# Reading a nanobody interface one side chain at a time

The target was a nucleotidyltransferase domain-containing protein from Bacteroidales.

Target sequence: MKYGLSDIELNKLREFYARYEDIEEVILYGSRAKGNHKPFSDVDISLVGANLTRSRLNQIAFAIDDLLLPYQFDLSIFHKLTNMELVDHIRRVGISIFCKDCSQPPA

Starting nanobody, numbered sequentially along the chain: QLQLVETGGGLVKPGGSLRLSCVVSGFAVSAAFWAWVRQAPGKELEWVSTIFAPIDITYYEDSVRGRFTISTDNAKNTLYLQMSSLKPEDTAVYYCARDRLTGEPGVDRFGPWGQGTQVTVSS

In silico complex, binder last:
Amino acid sequence: MKYGLSDIELNKLREFYARYEDIEEVILYGSRAKGNHKPFSDVDISLVGANLTRSRLNQIAFAIDDLLLPYQFDLSIFHKLTNMELVDHIRRVGISIFCKDCSQPPA
Amino acid sequence: QLQLVETGGGLVKPGGSLRLSCVVSGFAVSAAFWAWVRQAPGKELEWVSTIFAPIDITYYEDSVRGRFTISTDNAKNTLYLQMSSLKPEDTAVYYCARDRLTGEPGVDRFGPWGQGTQVTVSS
Repeated sequence: MKYGLSDIELNKLREFYARYEDIEEVILYGSRAKGNHKPFSDVDISLVGANLTRSRLNQIAFAIDDLLLPYQFDLSIFHKLTNMELVDHIRRVGISIFCKDCSQPPA
Repeated sequence: QLQLVETGGGLVKPGGSLRLSCVVSGFAVSAAFWAWVRQAPGKELEWVSTIFAPIDITYYEDSVRGRFTISTDNAKNTLYLQMSSLKPEDTAVYYCARDRLTGEPGVDRFGPWGQGTQVTVSS
């Protein structure tokens, strides 16, 4: 288990994110990233992708709900965040849990 | 594919100034955290500065705070490091990189990287 999610749930979510070409990275934050979450704490994630829009976020929110996972997901678009305390929190504790092109460039 | 190219390095006397540039292609600078890191000869990589480009929130390593300024120009898709009051200990190869947060095993925090630009501060 990582972040209060099973390996099966994490893999299901990674396969889900991979369906969306405009999701370049997914960042986990909040209590699950800090390791002090309660059993039913929200899954706080921010989606990285320069082409992501509010309309696309709404589509993703509906689709993630259809996975029937036992968690509520708090979704945001990373580059549209305007709250300075939230951005600072994400910098301090944020964890990249999906990255489309994280195969490293040649050394 | 994301590519980064650093320019603007050179030889400068103590107390001098330089502006480094990092042209980014394949990703919008306006959409992420970006960093400058440096490596002096024989030393480990040292984080210098990070910017969250969407709202221009900046972070600096203590030894450069007040002397260096990180910024972006979204129209040119370019990251900058304005360096002033330069000291011999600032001598290093400077790299720009995407600042990815800590993550799954096998994922480095910084990358991909530019090729680097040499800054030499010497009398």

Every structure and binding outcome described here was computed rather than measured.

## Design 1: p.Leu101Phe

Here p.Leu101Phe was examined, at a position in the binder's CDR3 loop where leucine touched the target's Ile27, Ile90, Arg91 and Gly94. Predicted binding was enhanced, and this design became the baseline. Phenylalanine kept those partners and also reached target Phe78, Ile95 and Ser96, so its broad ring probably filled this space between helix and strand more completely.

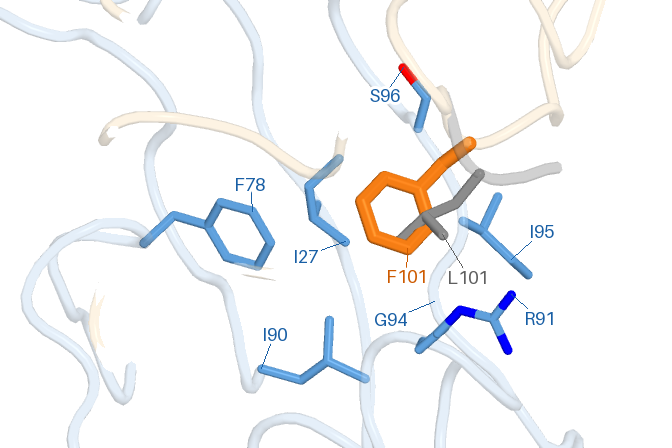
Replacement p.Leu101Phe, with the old side chain in gray, the new one in orange, and target residues including Ile27, Phe78 and Ile90 in blue. In every panel, a dashed line is a polar contact in that particular model; a bond that most other predictions lack is treated as absent in the text.

## Design 2: p.Asp99Trp

Asp99, in the binder's CDR3, formed a salt bridge with target Arg91. Introduced into the baseline, p.Asp99Trp produced a loss in predicted binding and was set aside. Tryptophan still lay against Arg91, but that contact apparently could not make up for losing an opposite charge.

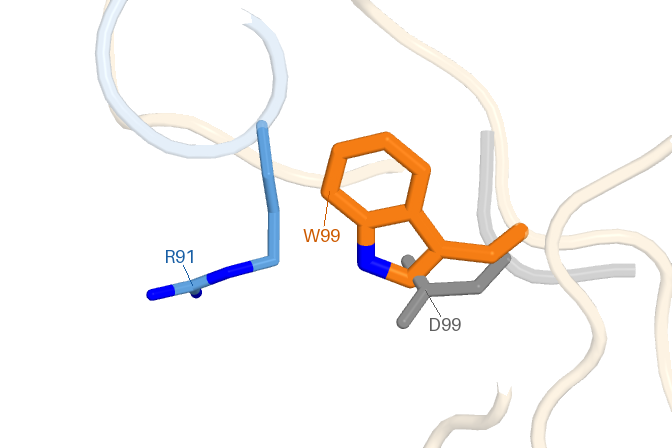
Replacement p.Asp99Trp beside target Arg91.

## Design 3: p.Phe101Ala

The binder's Phe101 sat among target residues including Ile27, Phe78 and Ile90. When it came to p.Phe101Ala, modelled binding got worse, so phenylalanine stayed. Alanine touched only target Arg91. Together with the leucine result, this suggested that the site rewarded a side chain large enough to cover its nonpolar surface.

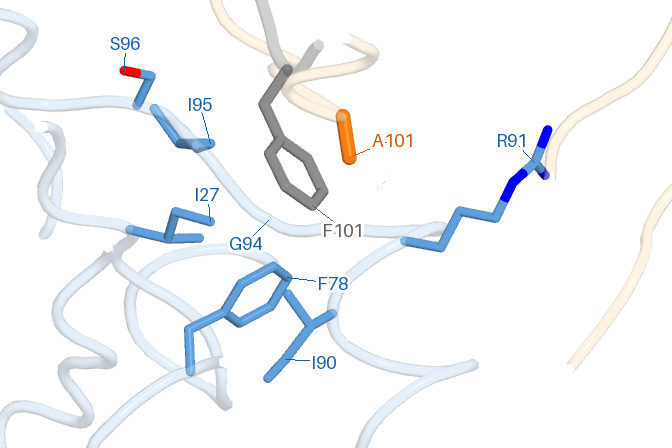
Replacement p.Phe101Ala among target Ile27, Phe78, Ile90 and Arg91.

## Design 4: p.Ala31Ile

Next, p.Ala31Ile was examined in CDR1, where the binder's alanine rested on target Ala50. Computed binding was enhanced, and the replacement joined Phe101 in the baseline. Isoleucine extended the contact to target Val48, Gly49 and His79, probably burying surface that a lone methyl group left exposed. Elsewhere, binder Gly103 gained a backbone hydrogen bond with target Gly94.

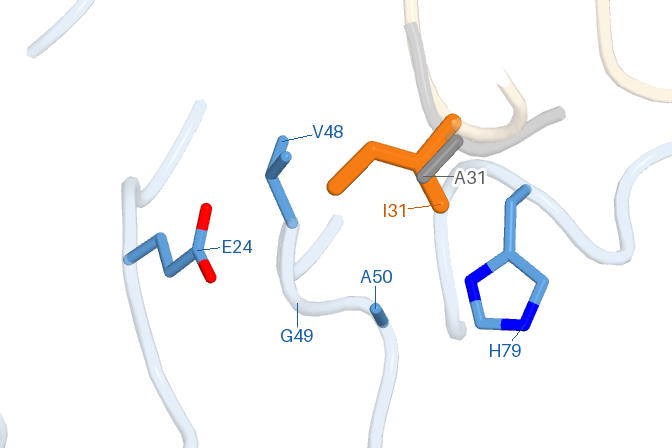
Replacement p.Ala31Ile with target Val48, Gly49, Ala50 and His79.

## Design 5: p.Gly103Pro

In the binder's CDR3, Gly103 now bonded backbone to backbone with target Gly94. Placed in the baseline, p.Gly103Pro produced no appreciable change in predicted binding, and glycine was retained. Proline, which has no amide hydrogen to donate, lost that bond and merely grazed target Tyr3, Ile95 and Ser96. New contacts elsewhere, including binder Tyr59 with target Arg91, may have compensated.

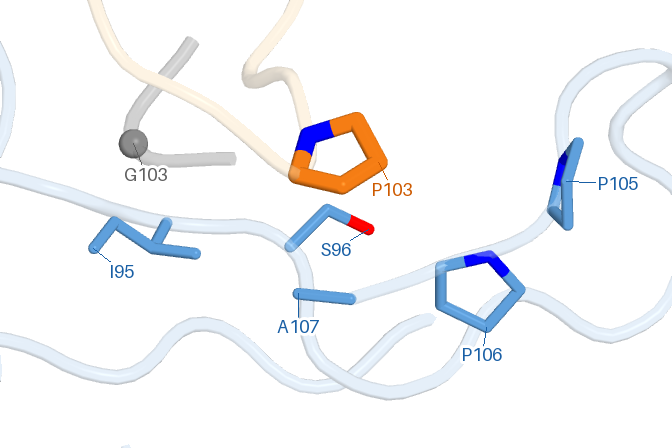
Replacement p.Gly103Pro near target Ile95 and Ser96, with the old binder laid onto the new pose.

## Design 6: p.Pro54Leu

Pro54, in the binder's CDR2, leaned on target His79. With p.Pro54Leu, predicted binding got much worse, and the baseline stood. The variant could not be placed reliably on the target, so its contacts offered no explanation. Proline's compact, rigid ring may have held the loop in a shape that leucine could not maintain.

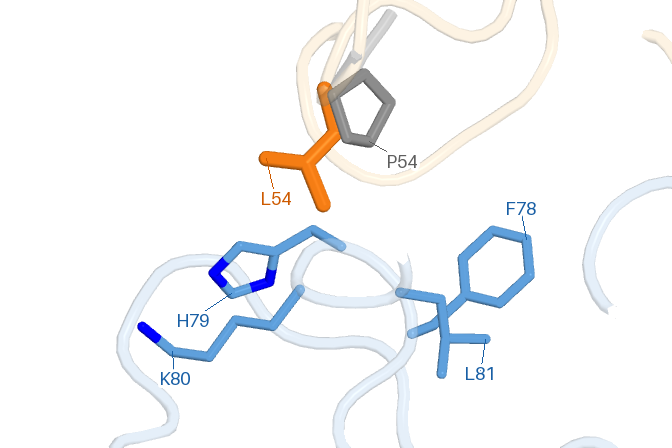
Replacement p.Pro54Leu laid onto the earlier design's pose, near target Phe78, His79, Lys80 and Leu81.

## Design 7: p.Phe27His

This design tested p.Phe27His in CDR1, where the binder's phenylalanine only brushed target Glu24 and Val48. Modelled binding was essentially unaffected, and the replacement was not kept. The pose shifted, and histidine made just a glancing contact with Glu24. Neither ring seemed to contribute much from this peripheral position.

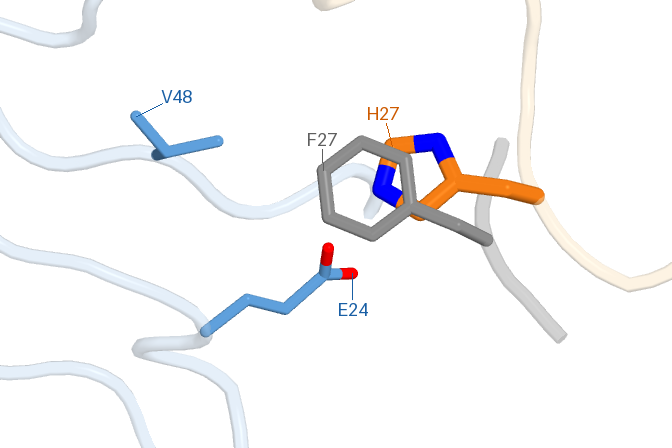
Replacement p.Phe27His near target Glu24 and Val48.

## Design 8: p.Gly103Trp

Binder Gly103 still held its backbone hydrogen bond with target Gly94. Introducing p.Gly103Trp produced no net change in computed binding, leaving the baseline as it was. Tryptophan traded that bond for one from its backbone to target Tyr3, and lay against target Arg14, Ser96 and Ile97. The position appeared to tolerate very different residues without rewarding the extra contact.

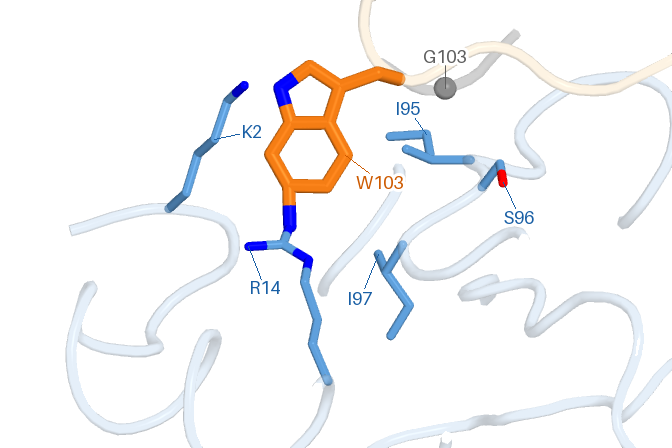
Replacement p.Gly103Trp near target Arg14, Ser96 and Ile97, with the old binder laid onto the new pose.

## Design 9: p.Ile31Met

The binder's Ile31 covered target Val48, Gly49, Ala50 and His79. As for p.Ile31Met, predicted binding got worse, and isoleucine remained. In a shifted pose, methionine kept Ala50 and His79 but lost Val48 and Gly49. Being nonpolar was apparently not enough: a compact, branched shape seemed to fit better than a long, flexible one.

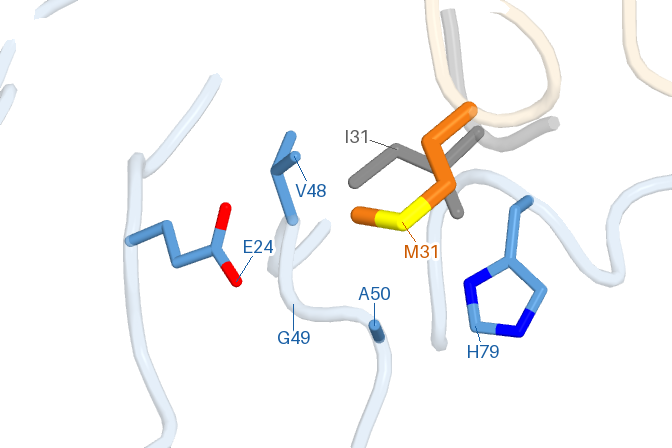
Replacement p.Ile31Met with target Val48, Gly49, Ala50 and His79.

## Design 10: p.Phe33Ser

Here p.Phe33Ser was examined, replacing a binder CDR1 ring that pressed against target Phe78, Val87 and Arg91. Predicted binding was greatly diminished, and the design was dropped. No dependable pose emerged, but small, polar serine would presumably have left this helical patch uncovered.

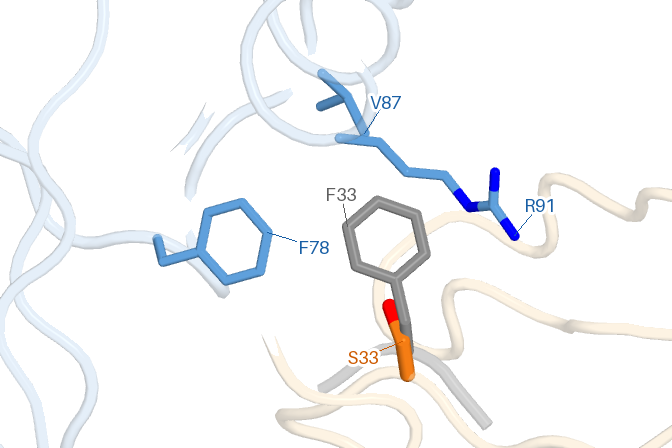
Replacement p.Phe33Ser with target Phe78, Val87 and Arg91.

## Design 11: p.Pro54Glu

Binder Pro54 lay against target His79. Introduced into the baseline, p.Pro54Glu produced a loss in modelled binding, so proline was kept. Glutamate scarcely reached His79, although neighboring binder residues gained contacts. The penalty was milder than with leucine, yet both results suggested that proline's shape or stiffness mattered.

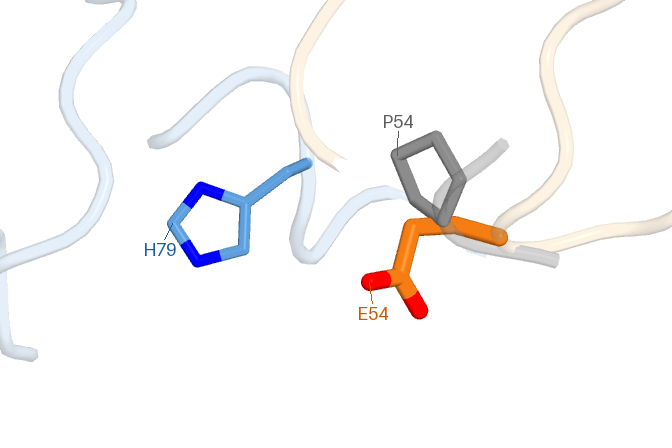
Replacement p.Pro54Glu beside target His79.

## Design 12: p.Tyr59Arg

Tyr59, in the binder's CDR2, made only light contact with target Asp88 and Arg91. When it came to p.Tyr59Arg, computed binding got far worse, and tyrosine stayed. The pose was too uncertain to show why. A positive charge near Arg91 may have been unfavorable, or the ring may have mattered more than its faint contacts implied.

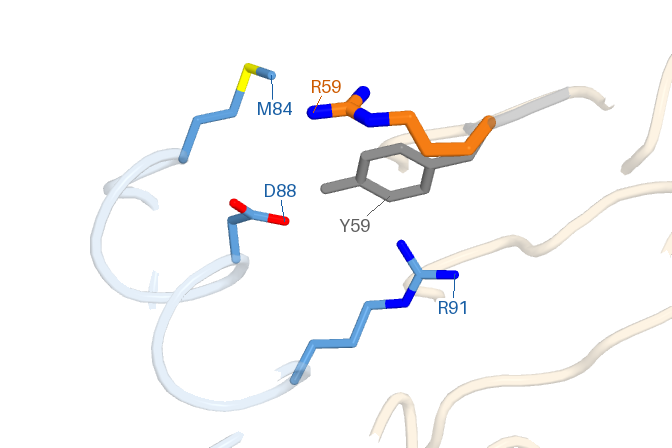
Replacement p.Tyr59Arg laid onto the earlier design's pose, near target Met84, Asp88 and Arg91.

## Design 13: p.Arg109Pro

The replacement p.Arg109Pro was examined in CDR3, where the binder's arginine sat near the similarly charged target Arg91. Predicted binding was largely unaffected, and the baseline held. Proline made no consistent contact with the target. Any repulsion between the arginines was probably minor, or its relief was offset by changes elsewhere.

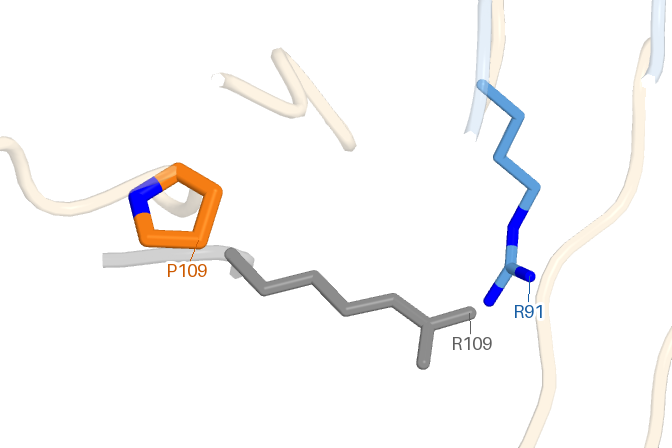
Replacement p.Arg109Pro with target Arg91.

## Design 14: p.Arg109Asp

With p.Arg109Asp, the same binder charge near target Arg91 was reversed. This produced no net change in modelled binding and was not carried forward. The pose moved, aspartate found no lasting partner on the target, and binder Asp99 lost its salt bridge with Arg91. Position 109 seemed poorly placed to exploit an opposite charge.

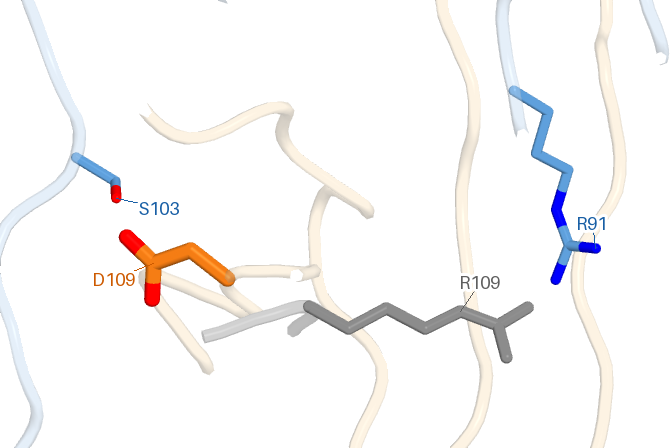
Replacement p.Arg109Asp with target Arg91 and Ser103.

## Design 15: p.Phe33Arg

Binder Phe33 contacted target Phe78, Val87 and Arg91. With p.Phe33Arg, predicted binding got much worse, and the baseline was unchanged. As with serine, there was no trustworthy pose to inspect. Arginine might have repelled Arg91, but the simplest reading of both results was that this patch needed a nonpolar, perhaps aromatic, partner.

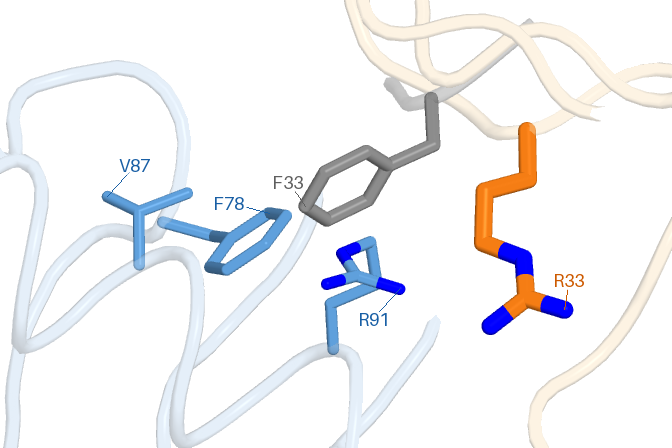
Replacement p.Phe33Arg with target Phe78, Val87 and Arg91.

## Design 16: p.Ile57Leu

Here p.Ile57Leu was examined in CDR2, where the baseline's isoleucine touched target Met84. Computed binding was enhanced, and this became the new baseline. Leucine reached both Met84 and target Val87, while binder Tyr59 settled against target Arg91. Moving the branch point probably improved the fit to this helix, although similar contacts had appeared in other designs without a gain.

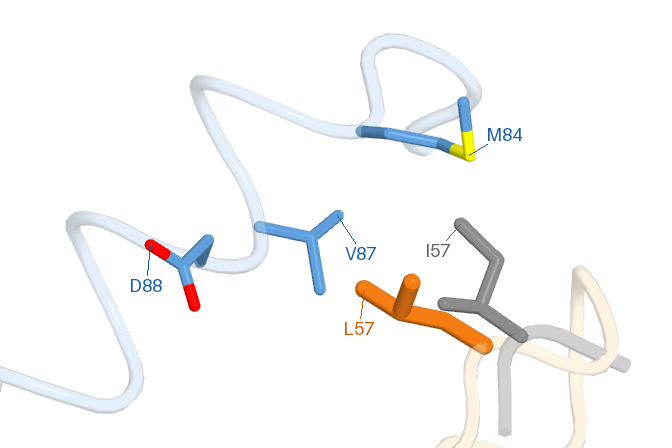
Replacement p.Ile57Leu with target Met84, Val87 and Asp88.

## Design 17: p.Asp99Glu

In this baseline, binder Asp99 only skimmed target Arg91. Introducing p.Asp99Glu produced a gain in predicted binding, and it was kept. Glutamate formed a salt bridge with Arg91, probably because its extra methylene group carried the charge within reach. Binder Thr50 also gained a hydrogen bond to Arg91, and binder Phe101 a backbone hydrogen bond with target Ser96.

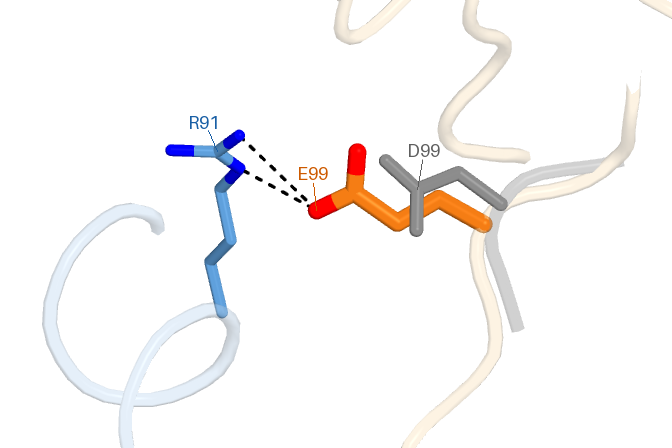
Replacement p.Asp99Glu beside target Arg91.

## The highest-ranked design

The best design combined p.Ala31Ile, p.Ile57Leu, p.Asp99Glu and p.Leu101Phe. It ranked far above the starting nanobody in predicted binding, and its interface was modelled with confidence.

Its sequence: QLQLVETGGGLVKPGGSLRLSCVVSGFAVSIAFWAWVRQAPGKELEWVSTIFAPIDLTYYEDSVRGRFTISTDNAKNTLYLQMSSLKPEDTAVYYCARERFTGEPGVDRFGPWGQGTQVTVSS

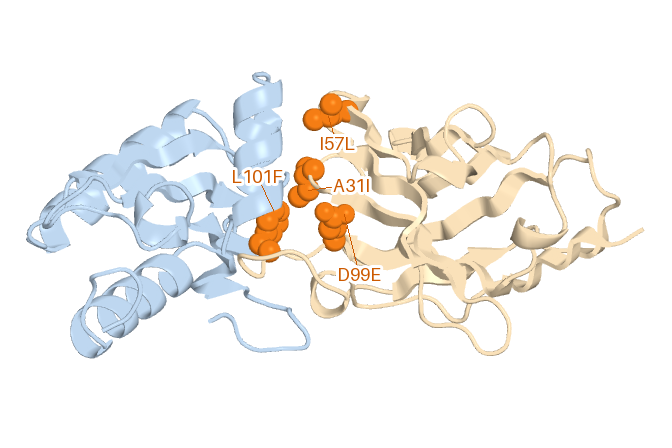
The whole final complex, with the target in pale blue, the binder in pale orange, and side chains that differ from the start as orange spheres.

## What this target wants from a binder

The predictions favored well-fitted nonpolar side chains. On the binder, that meant phenylalanine at 101 against target Ile27, Phe78 and Ile90, and another at 33 against target Phe78, Val87 and Arg91. Branched isoleucine suited position 31, by target Val48 to Ala50, and leucine suited 57, over target Met84 and Val87. Proline was preferred at 54, beside target His79.

Around target Arg91, the models favored an acid with enough reach, binder Glu99, together with binder Tyr59, which lay against the arginine and hydrogen bonded to target Asp88 in the best design. Binder Arg98 paired with target Glu25, but its importance was never tested.

The replacements tried at binder positions 27, 103 and 109 made little predicted difference. The changes to avoid, by these predictions, were shrinking 101, putting a polar or charged residue at 33, giving up the proline at 54, and placing methionine at 31, arginine at 59 or a bulky neutral ring at 99.